Designing a nanobody against MutS

The target was DNA mismatch repair protein MutS from an Erysipelotrichaceae bacterium, possibly a single domain of it.

Target sequence: MIETIDLHQLTRKEAEFVLNFRINAMPSSVREIVVIHGYHNGIKLRGYVRNVYAHPRVIQKIASTNPGETIFQLKK

Starting nanobody, numbered sequentially along the chain: EVQLLESGGGLVQPGGSLRLSCAASGRISNPLIMAWFRQAPGKERELVSEILHRDRISYADSVKGRFTISRDNSKNTLYLQMNSLKPEDTAVYYCNALQSLGDYPVNYWGQGTLVTVSS

Computed backbone of the complex, before any changes:
Amino acid sequence: MIETIDLHQLTRKEAEFVLNFRINAMPSSVREIVVIHGYHNGIKLRGYVRNVYAHPRVIQKIASTNPGETIFQLKK
Amino acid sequence: EVQLLESGGGLVQPGGSLRLSCAASGRISNPLIMAWFRQAPGKERELVSEILHRDRISYADSVKGRFTISRDNSKNTLYLQMNSLKPEDTAVYYCNALQSLGDYPVNYWGQGTLVTVSS
Repeated sequence: MIETIDLHQLTRKEAEFVLNFRINAMPSSVREIVVIHGYHNGIKLRGYVRNVYAHPRVIQKIASTNPGETIFQLKK
Repeated sequence: EVQLLESGGGLVQPGGSLRLSCAASGRISNPLIMAWFRQAPGKERELVSEILHRDRISYADSVKGRFTISRDNSKNTLYLQMNSLKPEDTAVYYCNALQSLGDYPVNYWGQGTLVTVSS
């Protein structure tokens, strides 16, 4: 199952709060998240999502062909 | 301390409508998320709909076109209008809000309101 999280216009701290909350609330059947962070006005947020953010359930991050998105792969 | 209280649940026939309300006991300034979740018997809790920062709204695929989330900031109230109800919508519905107080997240959950859709 694939879920989407939209982080547009959030600060890094706000994005951290949203990501932690959403991932902690996701059922075990969700294995992939499309994280929408933007790239035009979200360059700092993209860098945070791709290079800094960590969560125990996120086992891999894949750069999407859409530069405004990053794919998180989740363990059970 | 803010408390969330859901109301508007009940028994309804398939095809019917209900409107859920979630009243906050205090002001939730600048919420990051206001959301409705539901949990059916024997299933994991799932996101139904949310209003994200700057009024970005999303819906679970199973409810798109039938449910509408809204809020009234002057009344500190979140709503869920549920139309064309189906038996599979039967669940306890929970109100949720995520707020940032400076660098500190605060997460609020209501106690839930039961919606039963039966033929």

All structures, and all gains, losses and ties described here, were computed rather than measured.

1. G102S/P105R, both in the binder's CDR3, gave a poorer predicted binder than the starting design, which remained the reference. Neither design could be placed reliably on the target, so contacts could not explain the difference.

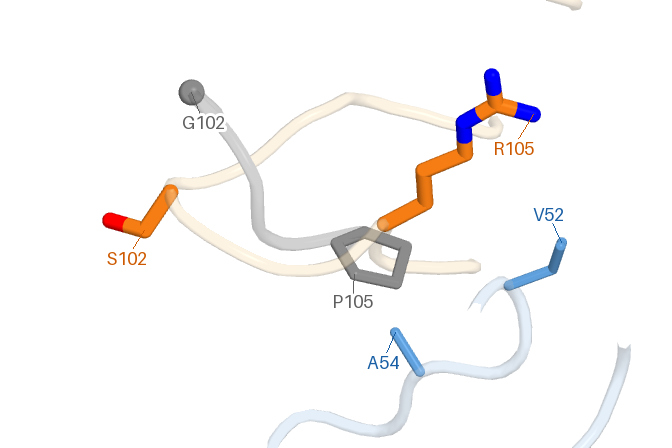
G102S/P105R near target V52 and A54, with the old binder laid onto the new pose; old side chains are gray, new ones orange and target residues blue. In every panel, a dashed line is a polar contact in that particular model; only those that persist from model to model count as bonds in the text.

2. S100M, also in CDR3, left predicted affinity about the same and was not kept. Methionine offered more nonpolar surface than serine, but the binding mode remained uncertain.

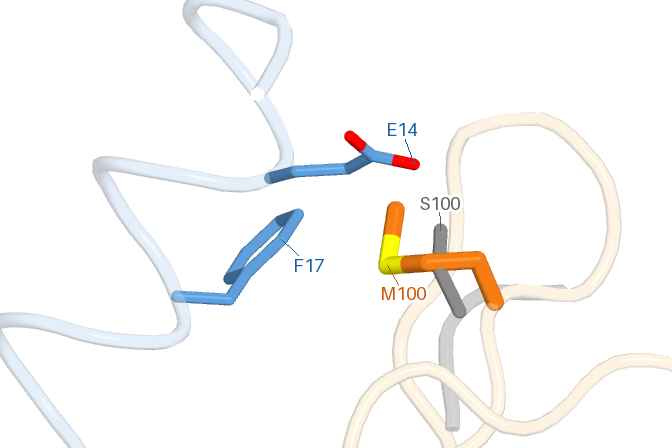
S100M with target E14 and F17.

3. With P105S in CDR3, predicted affinity increased greatly, and this design became the reference. A well-defined pose emerged, with S105 against target F17 in a helix. Removing proline's backbone constraint may have let the loop settle. Arginine had removed it too in round 1, but was much larger and came with another mutation.

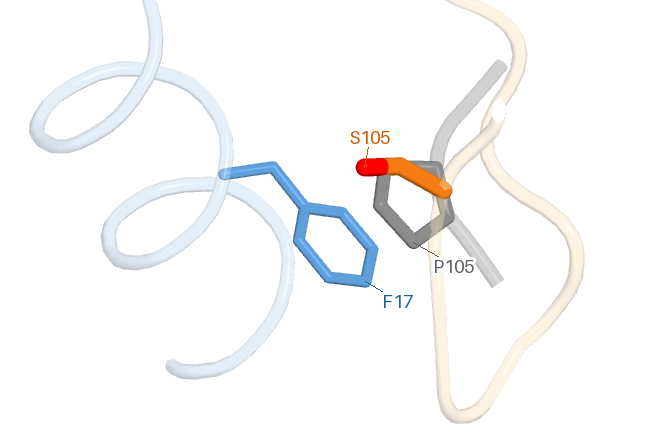
P105S with target F17.

4. R56M in CDR2 was predicted to bind far more weakly and was discarded. Binder R56 had formed a salt bridge with target D6, hydrogen-bonded to the backbone of D6 and H8, and lain against H8. Methionine could not replace those polar bonds, which may have mattered to this reference, and the pose became uncertain.

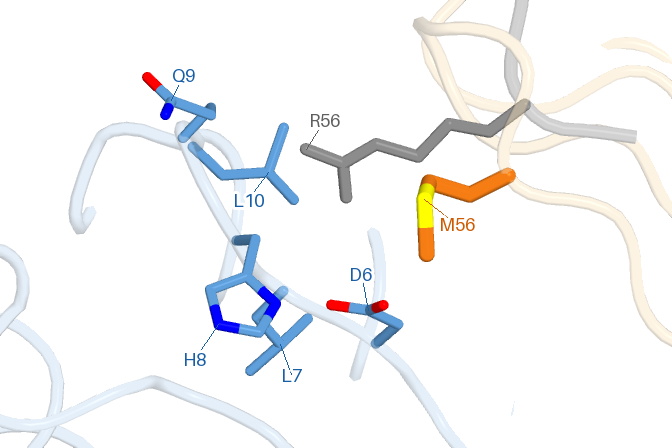
R56M with target D6, L7, H8, Q9 and L10.

5. L32F in CDR1 made a much poorer predicted binder and was dropped. Binder L32 had nestled against target E14, F17 and V18, whereas the mutant had no reliable pose. Both side chains are hydrophobic, so the rigid, bulkier ring was probably the wrong shape for this helical surface.

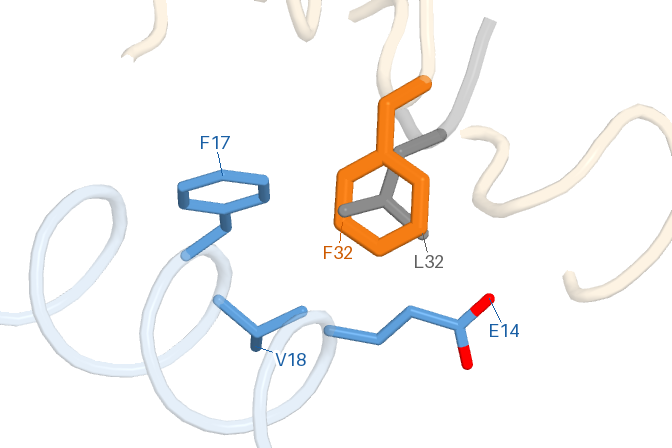
L32F with target E14, F17 and V18.

6. Predicted affinity decreased with R56M/S100M, and the reference stood. Binder M56 rested on target D6 and Q9 without arginine's polar bonds. M100 reached target E14 as well as F17, which serine had already touched, while binder L32 lost F17. The decline was smaller than with R56M alone, suggesting that M100 partly compensated.

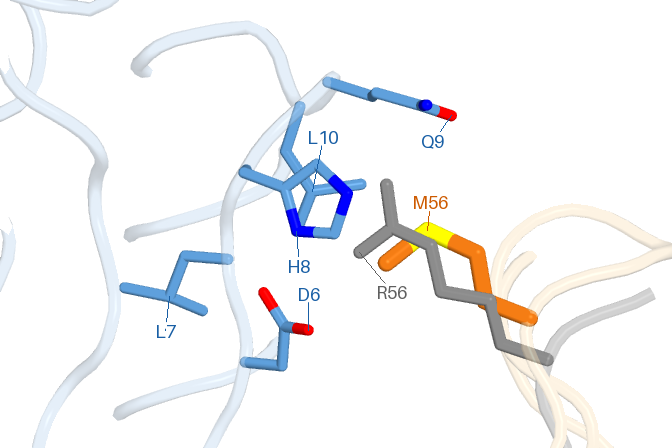
R56M with target D6, L7, H8, Q9 and L10.

7. E50D/S100M was predicted to bind more tightly and became the reference. In CDR2, the shorter D50 kept the salt bridge to target R22, while M100 spread beyond F17 to target K13 and E14. Binder L47 moved from R22 to F21 and A25, and L52 gained V18, although L32 lost F17 and N96 lost F21. Neither mutation was tested alone on this background, so the credit belonged to the pair.

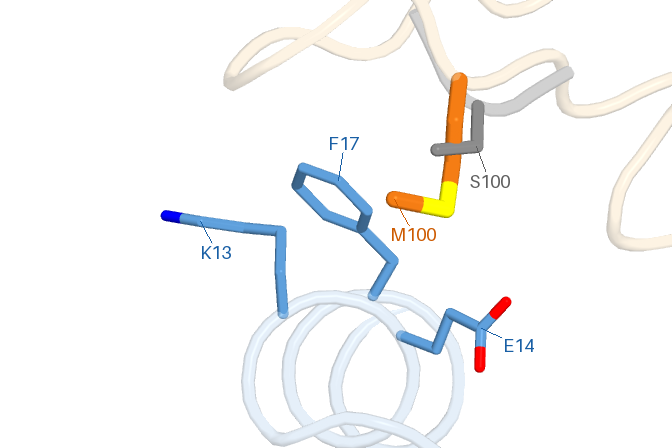
S100M with target K13, E14 and F17.

8. By the model, L32Y was far less likely to bind, and it was rejected. Binder L32 had been lying against target E14 and V18; with tyrosine, the nanobody could no longer be placed with confidence. As with phenylalanine, an aromatic ring seemed a poor substitute for leucine's compact branch.

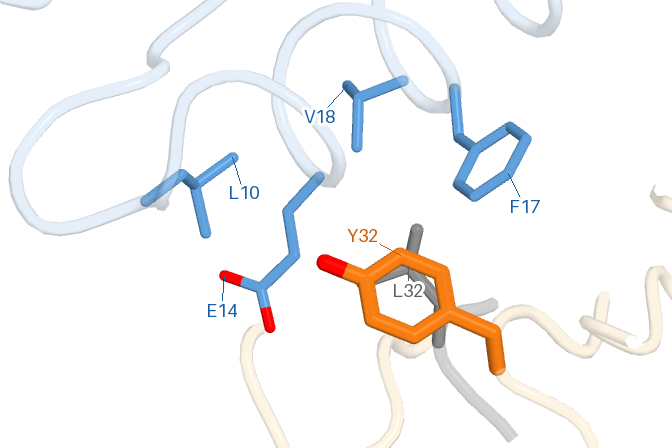
L32Y with target L10, E14, F17 and V18.

9. N107Q in CDR3 gave a better predicted binder and was carried forward. Asparagine had only grazed target F21, whereas glutamine rested against it. The extra methylene probably supplied the reach needed to cover the ring while preserving the amide.

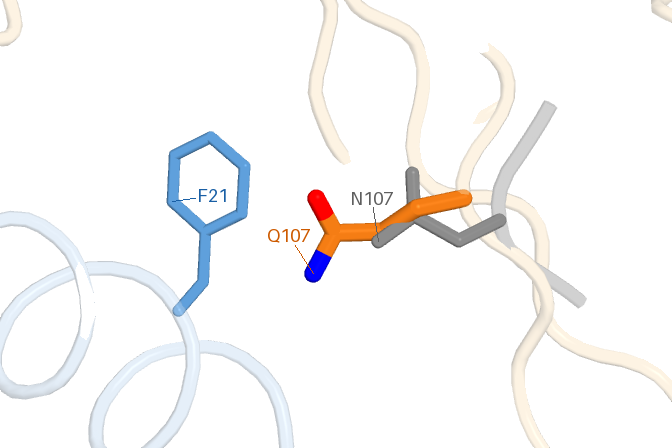
N107Q with target F21.

10. On the new reference, R56M left predicted affinity essentially unchanged and was not adopted. Arginine's bonds to target D6 and H8 were lost, but M56 lay against D6 and L10, and binder R54 gained a hydrogen bond to the backbone of target Q9. That bond and the improvements elsewhere may have cushioned the loss. The contrast with round 4 showed how a mutation's effect could depend on its background.

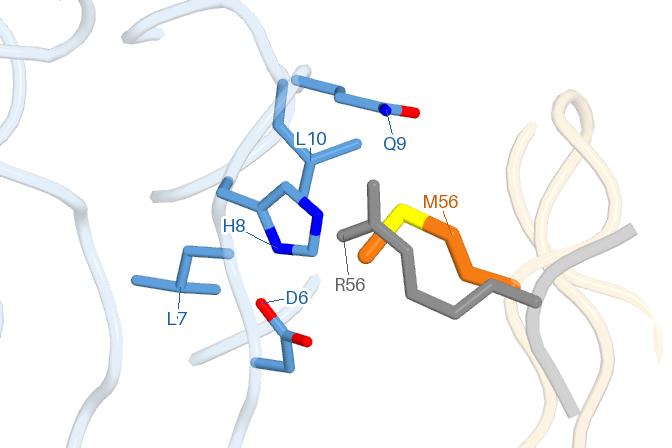
R56M with target D6, L7, H8, Q9 and L10.

11. S58N in CDR2 was predicted to bind about as tightly as the reference, which stayed in place. Asparagine made fuller contact with target R22, which serine had only brushed. Touching more of this residue, already paired with binder D50, apparently added little.

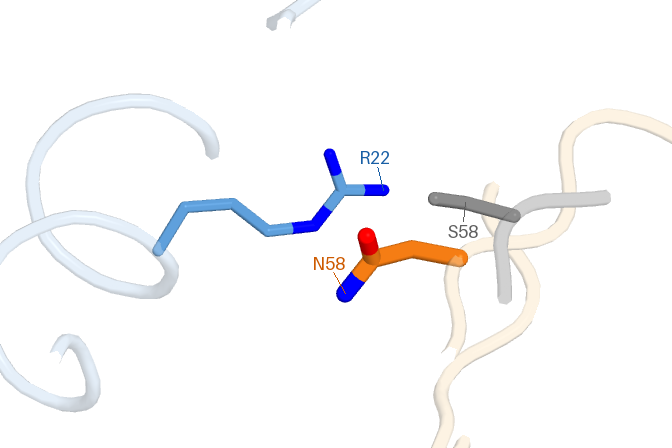
S58N with target R22.

12. L52A in CDR2 decreased predicted affinity and was discarded. Leucine had covered target L10 and V18, while alanine made only glancing contact with V18 and R22. Binder R54 gained contact with Q9 and D61 with M1, and R56 traded its hydrogen bond to the D6 backbone for a backbone-mediated one with R22. These shifts apparently did not repay the lost hydrophobic packing.

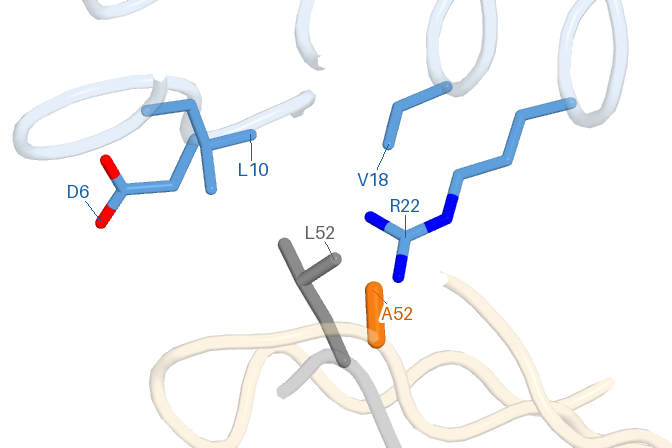
L52A with target D6, L10, V18 and R22.

13. R54N in CDR2 was more likely to bind, by the model, and became the reference. Arginine had found no lasting partner, whereas asparagine hydrogen-bonded to the backbone of target H8. A short amide seemed better suited to this target loop than a long, mobile side chain, even though binder R56 lost its hydrogen bond to the D6 backbone.

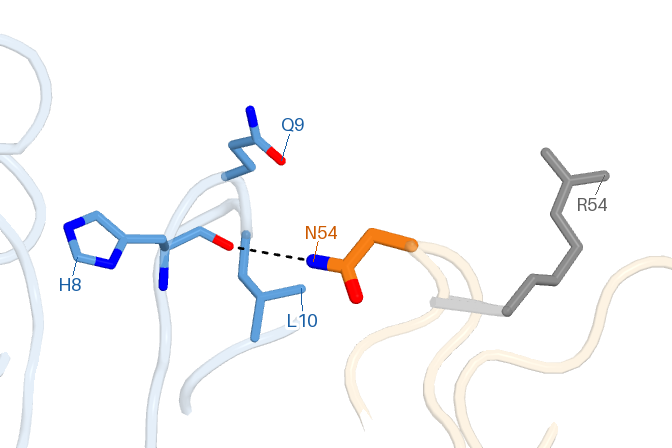
R54N with target H8, Q9 and L10, with the old binder laid onto the new pose.

14. R56F was a poorer predicted binder and was not kept. Phenylalanine still lay against target D6 and H8, but could not form the salt bridge with D6. The lost charge may have contributed, though methionine's tolerance in round 10 suggested that side-chain shape or the surrounding residues also mattered.

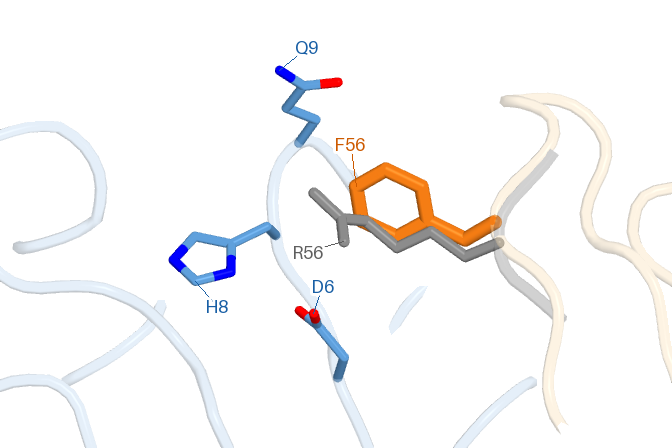
R56F with target D6, H8 and Q9.

15. Predicted affinity decreased for I33M/D103Q, leaving the reference unchanged. In CDR1, M33 touched target V18 and F21 as isoleucine had. In CDR3, Q103 hydrogen-bonded to target K13, which aspartate had rested against, and binder L52 gained L10. These contacts did not explain the decline. Methionine's flexibility or the loss of a negative charge near K13 might have, but the mutations were not separated.

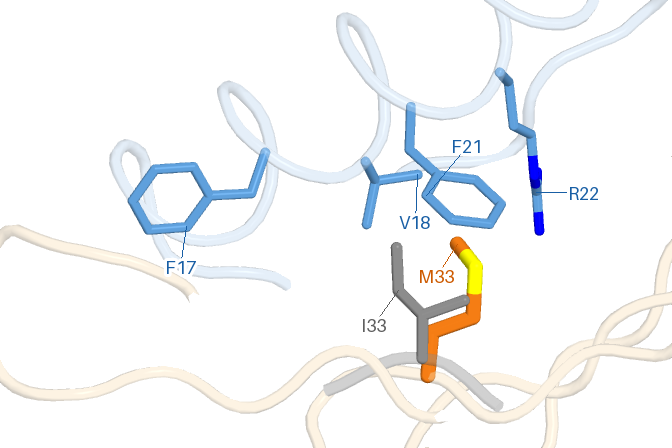
I33M with target F17, V18, F21 and R22.

16. L32K was predicted to bind much more weakly and was rejected. Of leucine's partners, target E14, F17 and V18, lysine kept only F17, forming no salt bridge with E14. Binder I33 shifted from V18 to F17, N54 lost its bond to H8, and R56 lost its packing against D6, while framework E44 reached target P27 and S28. A long, charged side chain in this largely hydrophobic patch seemed to displace the nanobody.

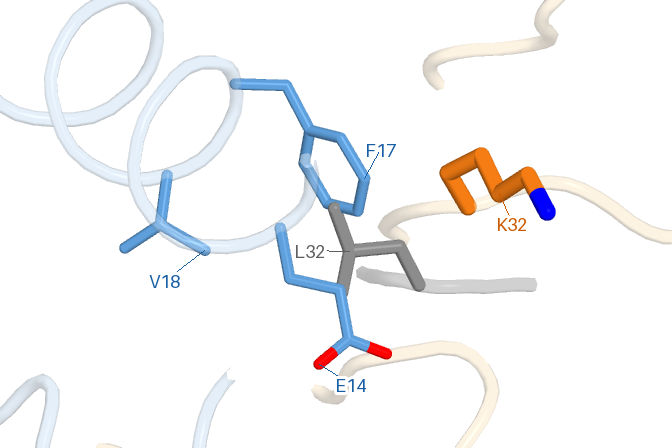
L32K with target E14, F17 and V18.

17. S105E made no appreciable difference to predicted affinity, so serine was retained. Glutamate lay against target F17 just as serine had. This tolerance suggested that the gain in round 3 came more from removing proline than from serine's particular chemistry.

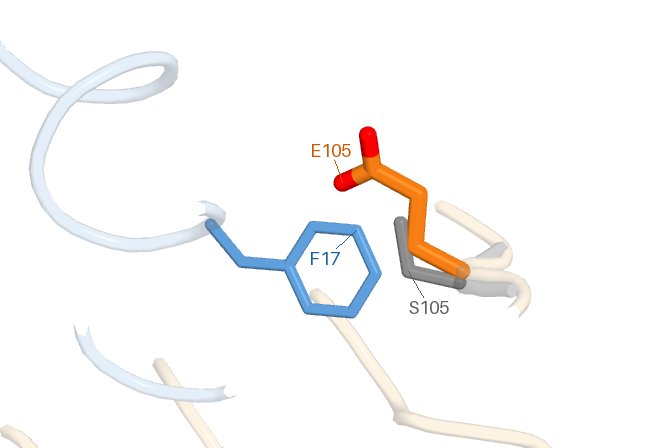
S105E with target F17.

The best design was the reference from round 13, carrying E50D/R54N/S100M/P105S/N107Q. It was predicted to bind far more tightly than the starting nanobody and had a confidently modelled interface.

Final sequence: EVQLLESGGGLVQPGGSLRLSCAASGRISNPLIMAWFRQAPGKERELVSDILHNDRISYADSVKGRFTISRDNSKNTLYLQMNSLKPEDTAVYYCNALQMLGDYSVQYWGQGTLVTVSS

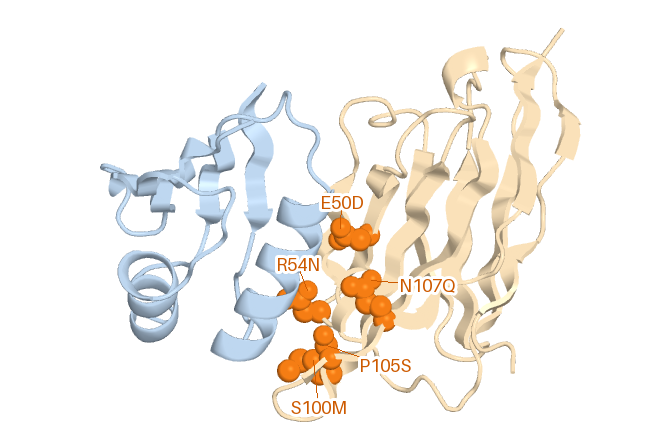
The whole final complex, with the target pale blue, the binder pale orange and side chains that differ from the start as orange spheres.

The predictions favored a binder that covered the target's helical patch of F17, V18 and F21. Binder L32 and I33 lay at its center, with L52 on V18 and A35, F37, L47 and N96 around F21. Position 32 was especially demanding, preferring leucine by a wide margin to aromatic rings or lysine, and position 52 needed more bulk than alanine. In CDR3, the model favored serine or glutamate over proline at 105 and glutamine's reach at 107. The long, nonpolar M100 spanned target K13, E14 and F17, though it was adopted only together with D50.

Around this patch, the favored design placed matching polar groups: binder D50 paired with target R22, H53 hydrogen-bonded to E14, N54 bonded to the H8 backbone, and R56 paired with D6. Arginine was the safest choice at 56, since hydrophobic replacements at best tied with it. The predictions argued chiefly against reshaping position 32, shrinking 52, restoring proline at 105, or giving up the polar contacts with target D6 and H8 without compensation.